Antibody replacements against a bacterial acetyltransferase

The target is a bacterial maltose/galactoside acetyltransferase domain-containing protein, possibly represented here by a single domain. The site is a patch of strands and loops toward its C-terminus, where hydrophobic side chains lie beside arginines.

Target sequence: MELERVNMRDESYQASVQEIHRCGKLCFHINQTEPHSEEGRKLTDELFESPLPEGSVIFPPMQIDLGKNIKIGKNVIINHNLTCMSRGSIEIEDDVMIGPEVALLTANHDFADHWVLLCGKIHIKRNAWIGARAVILPGVTVGENAVVAAGAVVTKDVQANTVVGGNPARVIRRLEV

Starting antibody Fv: VH: QVQLQESGPGLVKPSETLSLTCTVSGFSDDSYFYHWVRQAPGKGLEWLGVIFLLEMTVYNTPFTSRLTISVDTSKNQFSLKLSSVTAADTAVYYCARDDEENPYHWGQGTLVTVSS VL: EIVLTQSPDFQSVTPKEKVTITCRASQSVEDELHWYQQKPDQSPKLLIKHATTLDSGIPSRFSGSGSGTDFTLTINSLEAEDAATYYCQQSMYVRVTFGQGTKLEIK

This is the structural model for those sequences.
């Protein structure tokens, strides 16, 4: 997987800095608002810059640095304490379930130059289940119906219809013959 | 070393629901797979189903309409309910736990007889 | 469904003989194949894990071999206490399956 290089010293990155600040304020207010209230819903819609699709819900608190870079499908359930670093974008397809305290991290820092981000899209395909406290790293695709066990650190794509776990995550079981 | 102990009624009437509970010493996070297996008298081992990640269940195909496996983390237990039982469901029922490195740790087994 | 077929179903054996039990999987289970011993009125006892690894405390006369679809449990010098039923099990898939069992008796 080839990652996009983003130099944080560039003037073009300043728009991202302003957006990160805006999303930080929104998350602060969301996290102090009654869950699923009308006010909380309006703030969440503003964070993602669109209403959540039918059947989808995200339980606060959450920490999301770039809400507009996240696309969420229908019937998605995201439990509390989600952390997203979404500079590389995140797509979550229909019927995905995400457990509490999951981290979706689309950017790393280049080893030779820490001011350069190495960004890669995270794509969580239909009906996948992401277990509590799992960490998904830049550029990873989680295949359809896949299960990521609790506490896993996912460094590579997860094949459809498999259960993965551990750090680094590897296949534990297969879901179909 | 983990210990598993089955409990529940040893006699169930036909058409009723068989209900068993497995108490697990050291019931821990959701990194384990929790299974039910049965063995009819004089017969082999028959896998019934599994619960993992506390909520995910997979059942052996013949049992999908009759079997429910659930977990109660507050009691360190997982449970089996098998509805509409017949004499063919008479068996020793075992609970078991495994993970990637460790094959089954078995409970002692409990005989359930289905009789009128 | 992964079908595990053991052979033989039953064998009457003399002490000190070498005994071989086979397990054939309907498709590859890599090394996720385990062997259990079960005596009357007892829970199964793990002998061999991951096709070839002897479990702690199991006598060295037991060994396992194979990978993929063809697996073997060997008892190099049968002892009287080895009279039991033996099962193979695959755990590569969430849907676990067992072989039909091999019953060993002492002549």
């Amino acid at each position: 997987m080839e990652l996009e290089r983003v130099n944080m010293r560039d003037e073009s990155y300043q728009a991202s800095v302003q957006e990160i600040h805006r999303c930080g304020k929104l998350c602060f207010h969301i996290n102090q608002t009654e869950p699923h209230s009308e006010e909380g819903r309006k703030l969440t819609d503003e964070l993602f810059e669109s209403p959540l699709p039918e059947g989808s819900v995200i339980f606060p608190p959450m920490q999301i640095d770039l809400g507009k870079n996240i696309k969420i499908g229908k019937n998605v359930i995201i439990n509390h304490n989600l952390t997203c670093m979404s500079r590389g974008s995140i797509e979550i397809e229909d019927d995905v379930m995400i457990g509490p305290e999951v981290a979706l991290l689309t950017a790393n820092h280049d080893f030779a130059d820490h001011w350069v981000l190495l960004c890669g899209k995270i794509h969580i395909k239909r009906n996948a289940w992401i277990g509590a406290r799992a960490v998904i790293l830049p550029g990873v695709t989680v295949g359809e119906n896949a299960v990521v066990a609790a506490g896993a650190v996912v460094t590579k794509d997860v094949q459809a219809n498999t259960v993965v776990g551990g750090n680094p995550a590897r296949v534990i079981r297969r879901l179909e013959v | 070393q983990v210990q598993l102990q089955e409990s529940g009624p040893g006699l169930v009437k036909p058409s009723e629901t068989l209900s068993l509970t497995c108490t697990v010493s050291g019931f821990s996070d959701d990194s384990y797979f929790y299974h039910w297996v049965r063995q009819a008298p004089g017969k082999g081992l028959e896998w019934l189903g599994v619960i993992f990640l506390l909520e995910m269940t997979v059942y052996n195909t013949p049992f999908t309409s009759r079997l429910t496996i659930s977990v109660d983390t507050s009691k360190n237990q997982f449970s089996l309910k098998l509805s509409s039982v017949t004499a063919a469901d008479t068996a020793v029922y075992y609970c078991a736990r495994d993970d990637e490195e460790n094959p089954y740790h078995w409970g002692q087994g409990t005989l359930v007889t289905v009789s009128s | 469904e992964i079908v595990l077929t053991q052979s033989p179903d039953f064998q009457s054996v003399t002490p000190k003989e070498k005994v071989t039990i086979t397990c054939r999987a309907s498709q590859s289970v890599e090394d996720e194949l385990h062997w259990y011993q079960q005596k009357p009125d007892q829970s199964p006892k793990l002998l061999i894990k991951h096709a070839t690894t002897l479990d702690s405390g199991i006598p060295s006369r037991f060994s396992g071999s194979g990978s993929g679809t063809d697996f073997t449990l060997t008892i190099n010098s049968l002892e009287a206490e080895d009279a039991a039923t033996y099962y193979c099990q695959q755990s590569m898939y969430v849907r676990v399956t067992f072989g039909q069992g091999t019953k060993l008796e002492i002549k």

H: and L: mark the binder's heavy and light chains, and unprefixed residues belong to the target. Numbering runs sequentially along each chain. Every structure, gain, loss and unchanged result here is a computational estimate rather than a measurement. Each variant is built from and compared with the reference, the best design so far.

1. What follows from changing H:methionine 56 to arginine and H:glutamate 100 to leucine? In the starting design, H:Met56 in CDR-H2 rests against Trp129, and H:Glu100 in CDR-H3 forms a salt bridge with Arg170.

Prediction: The variant ranks far higher and becomes the reference. The binder shifts, H:Arg56 hydrogen-bonds to the backbone and side chain of Asn127, and H:Leu100 meets Ile172. L:Glu32 takes over the pairing with Arg170, which may make the old glutamate dispensable. Neither replacement can be credited alone.

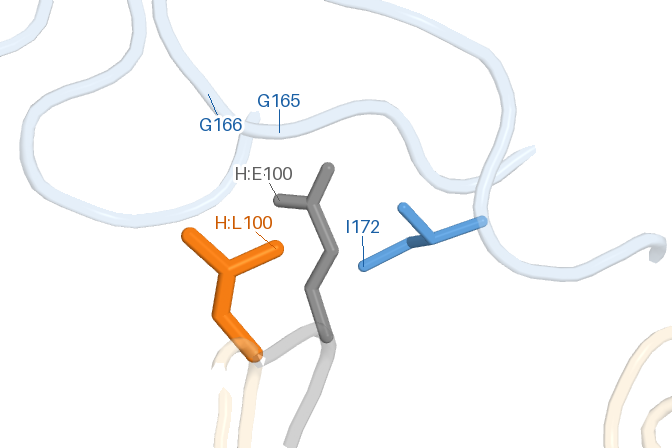
H:glutamate 100 to leucine is shown with the old side chain gray, the new one orange, and the target's Gly165, Gly166 and Ile172 blue. Only one of the repeated predictions is pictured each time, with dashes for its possible hydrogen bonds; some don't hold up in repeat predictions, and the text doesn't count them.

2. What about H:arginine 56 to tyrosine with L:serine 91 to glutamine? H:Arg56 bonds to Asn127, while L:Ser91 in CDR-L3 hydrogen-bonds to Arg173 through its own backbone.

Prediction: Predicted affinity falls sharply. L:Gln91 keeps the backbone bond, but H:Tyr56 lies against Val147 in a shifted pose, and L:Glu32 parts from Arg170. Hydrophobic contact seems a poor substitute for the lost polar links.

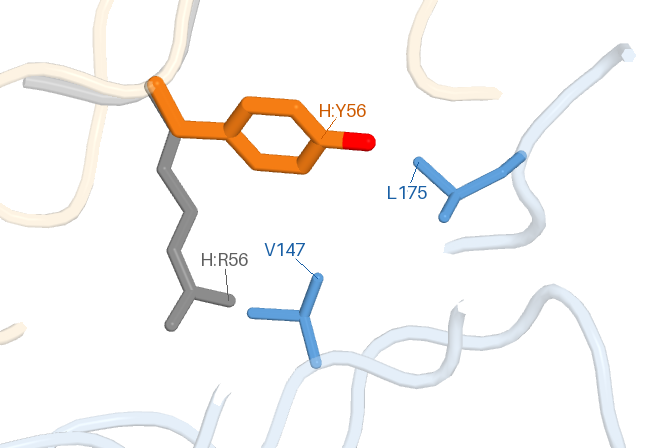
H:arginine 56 to tyrosine appears beside Val147 and Leu175.

3. How do H:aspartate 30 to glutamate and H:aspartate 98 to proline fare? H:Asp30 in CDR-H1 grazes Ala150, and H:Asp98 in CDR-H3 forms a salt bridge with Arg173.

Prediction: The pair scores far below the reference. H:Glu30 still only grazes Ala150, while H:Pro98 hardly reaches Arg173. The missing charge pair is the likelier cause.

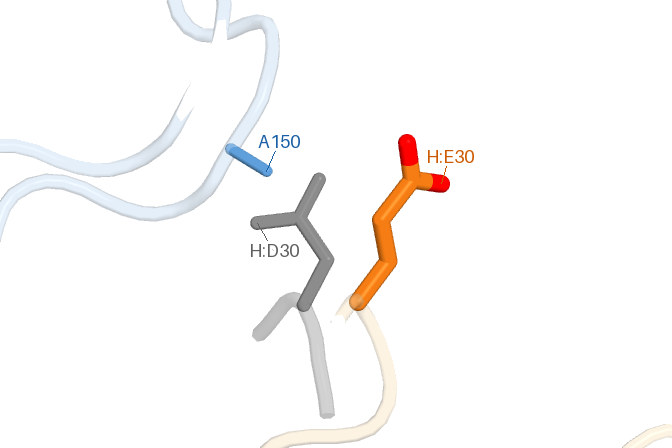
H:aspartate 30 to glutamate is drawn with Ala150.

4. What happens with L:serine 91 to tryptophan and L:arginine 95 to valine, both in CDR-L3? The serine's backbone bonds to Arg173, and the arginine brushes Val177.

Prediction: This variant is predicted to bind worse. L:Trp91 keeps the bond and leans on Arg173, while L:Val95 has no lasting contact. H:Phe33 and L:Val94 lose touch with Arg173, suggesting that the large ring crowds them out.

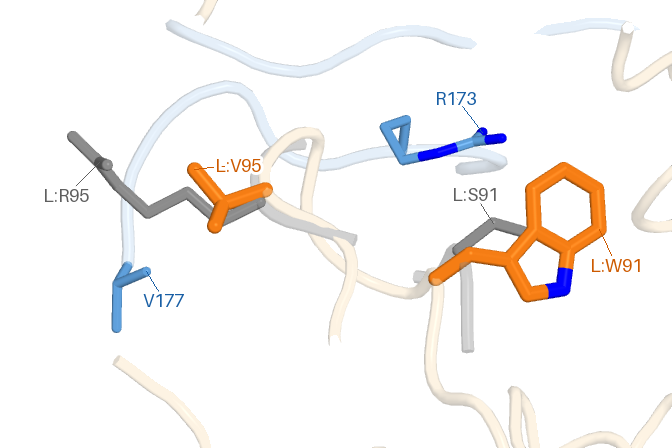
L:serine 91 to tryptophan and L:arginine 95 to valine appear with Arg173 and Val177.

5. What comes of H:arginine 56 to glutamine plus H:leucine 100 to serine? The existing residues contact Asn127 and Ile172, respectively.

Prediction: The design ranks far lower. It cannot be placed reliably on the target, so contacts offer no explanation.

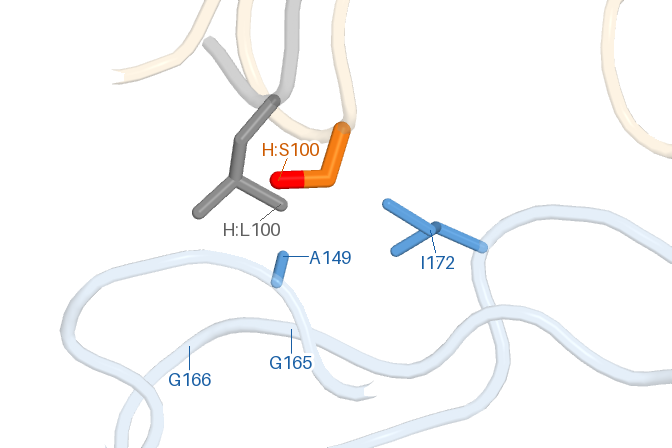
H:leucine 100 to serine is overlaid on the reference pose near Ala149, Gly165, Gly166 and Ile172.

6. How does CDR-H2 respond to H:leucine 53 to valine and H:arginine 56 to serine? The leucine sits against Trp129 and Val147, and the arginine bonds to Asn127.

Prediction: There is a large fall in predicted affinity. Shorter side chains might miss their partners, but the pose is too uncertain to tell.

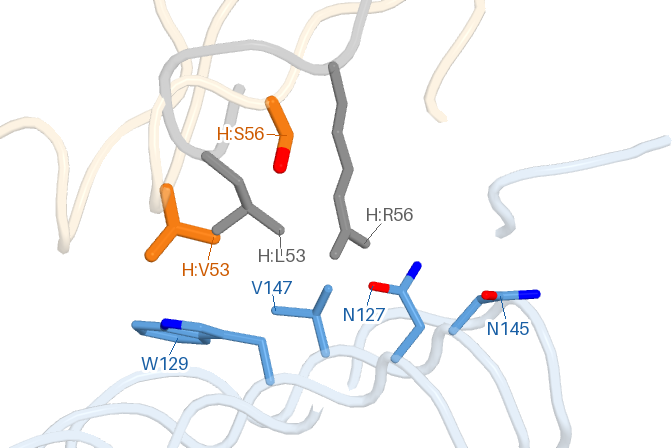
H:leucine 53 to valine and H:arginine 56 to serine appear with Asn127, Trp129, Asn145 and Val147.

7. What about H:leucine 53 to phenylalanine with L:methionine 92 to valine? H:Leu53 touches Trp129 and Val147. L:Met92 in CDR-L3 lies along Arg174, and their backbones hydrogen-bond.

Prediction: The variant scores below the reference. H:Phe53 covers Val147, Ala149 and Val163 but leaves Trp129. L:Val92 keeps the backbone bond without the packing, and L:Glu32 loses Arg170. Any of these losses could contribute.

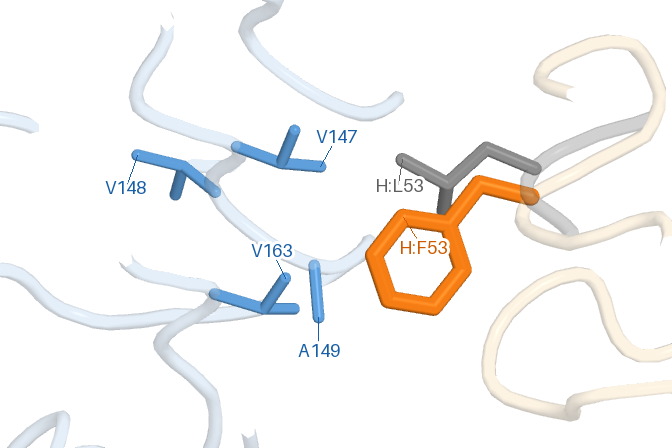
H:leucine 53 to phenylalanine is shown with Val147, Val148, Ala149 and Val163.

8. What do H:aspartate 29 to tyrosine and L:methionine 92 to tyrosine do? H:Asp29 in CDR-H1 has no stable target partner, while L:Met92 rests on Arg174.

Prediction: The design is predicted to bind much worse. H:Tyr29 stays unengaged, and L:Tyr92 retains the Arg174 contacts and adds a hydrogen bond. H:Phe33 leaves Arg173, but the contacts do not readily explain so large a drop.

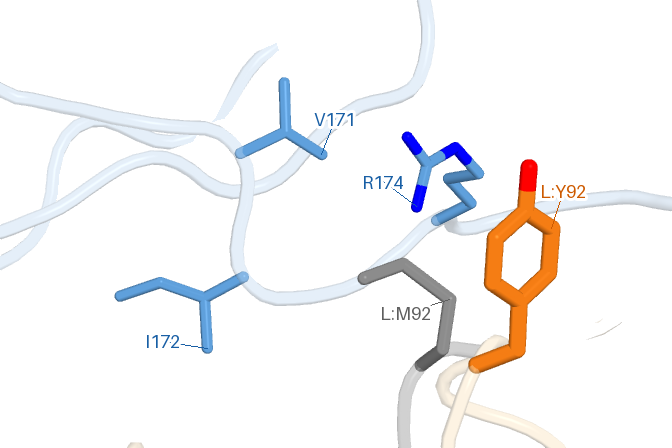
L:methionine 92 to tyrosine appears beside Val171, Ile172 and Arg174.

9. Where do H:arginine 56 to asparagine and H:aspartate 98 to alanine lead? The current partners are Asn127 and Arg173, respectively.

Prediction: This pair ranks far lower, and no dependable structure emerges. Alanine cannot form the salt bridge, which plausibly contributes.

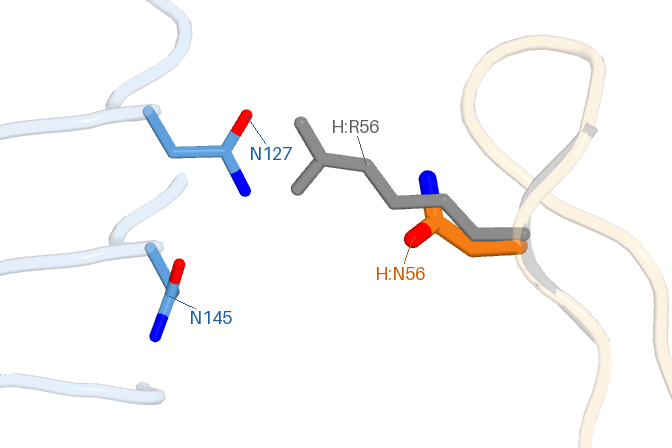
H:arginine 56 to asparagine is overlaid on the reference pose beside Asn127 and Asn145.

10. What if H:serine 31 to tryptophan accompanies L:methionine 92 to tyrosine? H:Ser31 in CDR-H1 skims Ala149 and Ala150, and L:Met92 lies along Arg174.

Prediction: Predicted affinity falls steeply. H:Trp31 settles against Ala149 and Ile172, and L:Tyr92 again adds a bond to Arg174. However, H:Phe52 loses Leu175, H:Arg56 loses the Asn127 backbone, and L:Glu32 loses Arg170. The added bulk may disrupt more than it supplies.

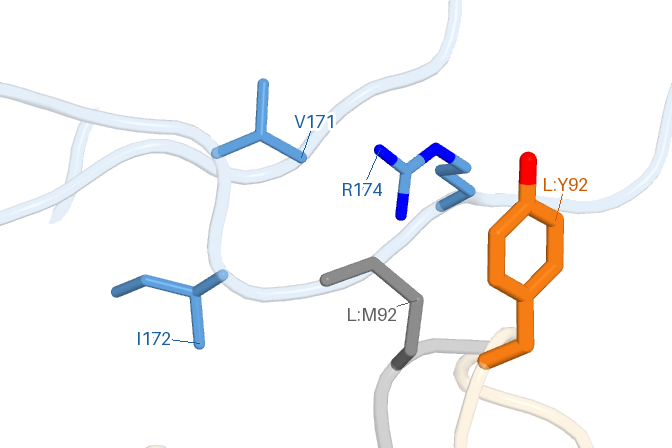
L:methionine 92 to tyrosine is drawn with Val171, Ile172 and Arg174.

11. How about L:methionine 92 to lysine and L:arginine 95 to lysine? The methionine contacts Arg174, and the arginine just reaches Val177.

Prediction: The result scores far below the reference. L:Lys92 preserves the packing and backbone bond but brings positive charge close to Arg174, so repulsion is a likely factor. L:Lys95 only brushes Glu176.

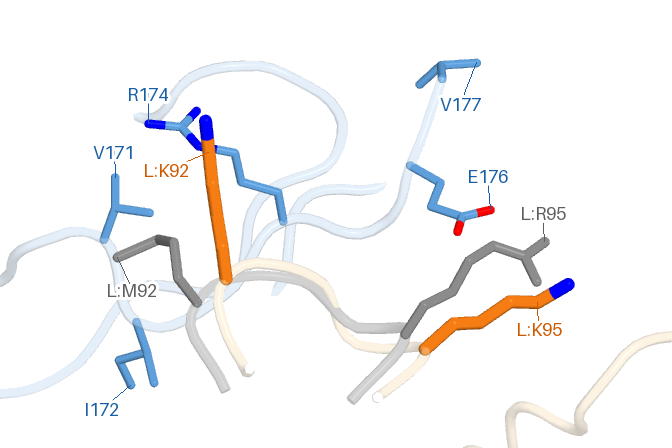
L:methionine 92 to lysine and L:arginine 95 to lysine appear with Arg174, Glu176 and Val177.

12. What results from H:aspartate 98 to threonine and L:glutamate 32 to tyrosine? H:Asp98 pairs with Arg173, and L:Glu32 in CDR-L1 with Arg170.

Prediction: The variant is predicted to bind far worse. H:Thr98 hydrogen-bonds to Arg173, and L:Tyr32 to the Val171 backbone. Neutral bonds apparently cannot replace these salt bridges, even though H:Glu101 picks up Arg170.

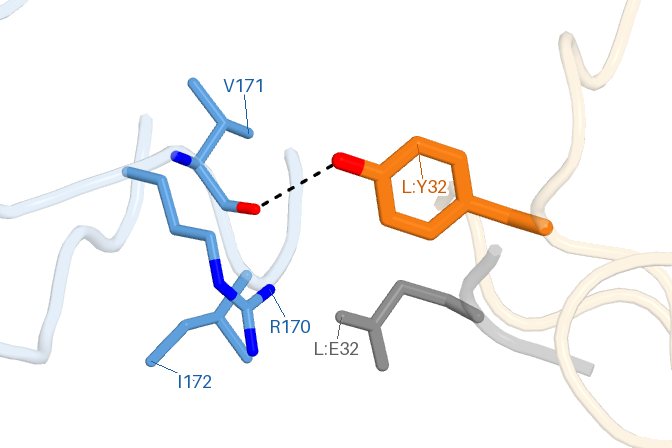
L:glutamate 32 to tyrosine is shown beside Arg170, Val171 and Ile172.

13. How does H:arginine 56 to leucine combine with L:methionine 92 to lysine? The existing residues engage Asn127 and Arg174, respectively.

Prediction: Together they rank much lower. The pose moves, H:Leu56 rests on Trp129 and Val147, and L:Lys92 again sits near Arg174. Lost bonds to Asn127 and charge repulsion may both matter.

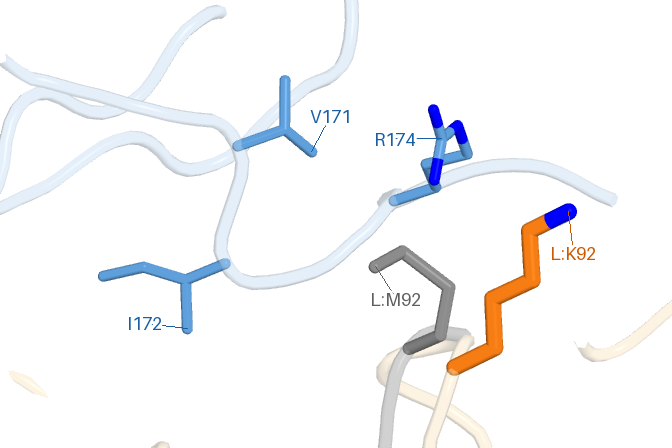
L:methionine 92 to lysine appears with Val171, Ile172 and Arg174.

14. What about H:leucine 54 to arginine with L:serine 91 to threonine? H:Leu54 in CDR-H2 has no persistent target contact, and the L:Ser91 backbone bonds to Arg173.

Prediction: Predicted affinity rises, and this variant becomes the reference. H:Arg54 lies against Trp129, while L:Thr91 preserves the backbone bond. H:Asp30 gains packing and a hydrogen bond with Trp129, and H:Glu101 bonds to the Gly166 backbone, although H:Leu100 leaves Ile172 and L:Val94 leaves Arg173. Arginine suits aromatic surfaces, so fuller coverage of Trp129 may help, but neither replacement is tested alone.

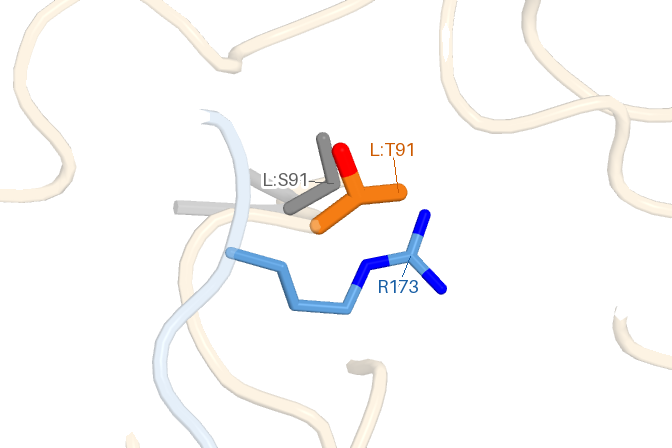
L:serine 91 to threonine is drawn beside Arg173.

15. What follows from H:phenylalanine 33 to tyrosine and L:aspartate 31 to alanine? In the new reference, H:Phe33 in CDR-H1 leans on Arg173, and L:Asp31 in CDR-L1 forms a salt bridge with Arg170.

Prediction: The variant scores about level with the reference and is not carried forward. H:Tyr33 skims Val147, Val163 and Arg173, and L:Ala31 disengages. New hydrophobic contacts from H:Leu53 and H:Leu100 may offset lost polar links, including the bond from H:Arg56 to Asn127.

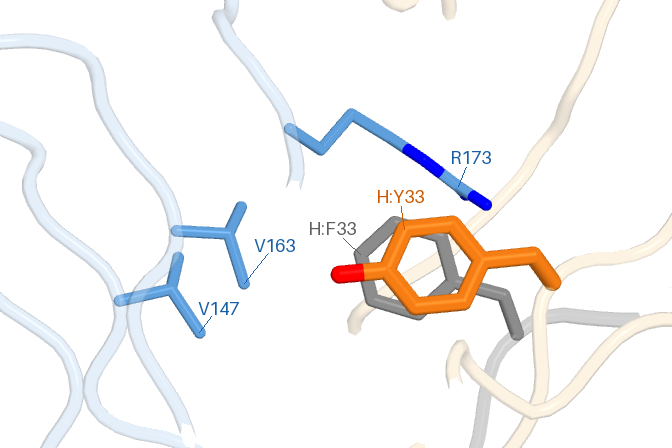
H:phenylalanine 33 to tyrosine appears with Val147, Val163 and Arg173.

16. What if H:phenylalanine 33 to tyrosine comes with H:aspartate 98 to isoleucine? Both existing residues contact Arg173.

Prediction: The design ranks far lower. Both new side chains only graze Arg173, and hydrogen bonds to Asn127, Trp129 and Gly166 disappear. Since the tyrosine is tolerated in variant 15, losing the aspartate is the more probable cause.

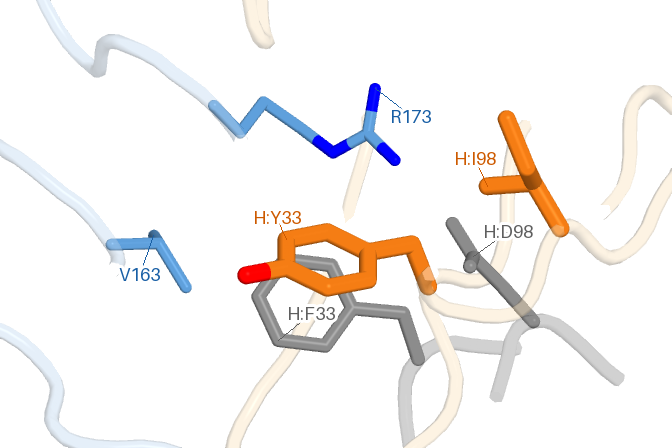
H:phenylalanine 33 to tyrosine and H:aspartate 98 to isoleucine are shown with Val163 and Arg173.

The best design overall is variant 14, which carries H:Arg54, H:Arg56, H:Leu100 and L:Thr91. It ranks far higher than the start, and its interface is modelled with confidence.

Final sequence: VH: QVQLQESGPGLVKPSETLSLTCTVSGFSDDSYFYHWVRQAPGKGLEWLGVIFLRERTVYNTPFTSRLTISVDTSKNQFSLKLSSVTAADTAVYYCARDDLENPYHWGQGTLVTVSS VL: EIVLTQSPDFQSVTPKEKVTITCRASQSVEDELHWYQQKPDQSPKLLIKHATTLDSGIPSRFSGSGSGTDFTLTINSLEAEDAATYYCQQTMYVRVTFGQGTKLEIK

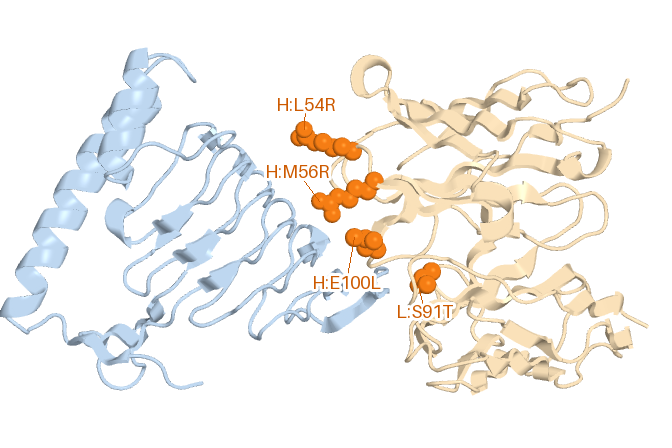
The final complex shows the target pale blue and the binder pale orange, with side chains that differ from the start as orange spheres.

What does this target want from a binder? The predictions favor acidic side chains facing its arginines: H:Asp98 at Arg173, L:Glu32 at Arg170 and L:Glu30 at Arg174, with L:Asp31 apparently more dispensable. They favor L:Met92 and L:Val94 pairing backbone to backbone with Arg174, beside a small residue at L:91. Around Trp129 they favor packing by H:Asp30, H:Leu53 and H:Arg54, with the long hydrogen-bond donor H:Arg56 reaching Asn127.

They disfavor removing the charge at H:98, replacing H:Arg56, adding a bulky residue at L:91, or exchanging the flexible, neutral L:Met92 for lysine, tyrosine or valine. Because every replacement is tested alongside another, these preferences remain inferences, firmest where several variants agree.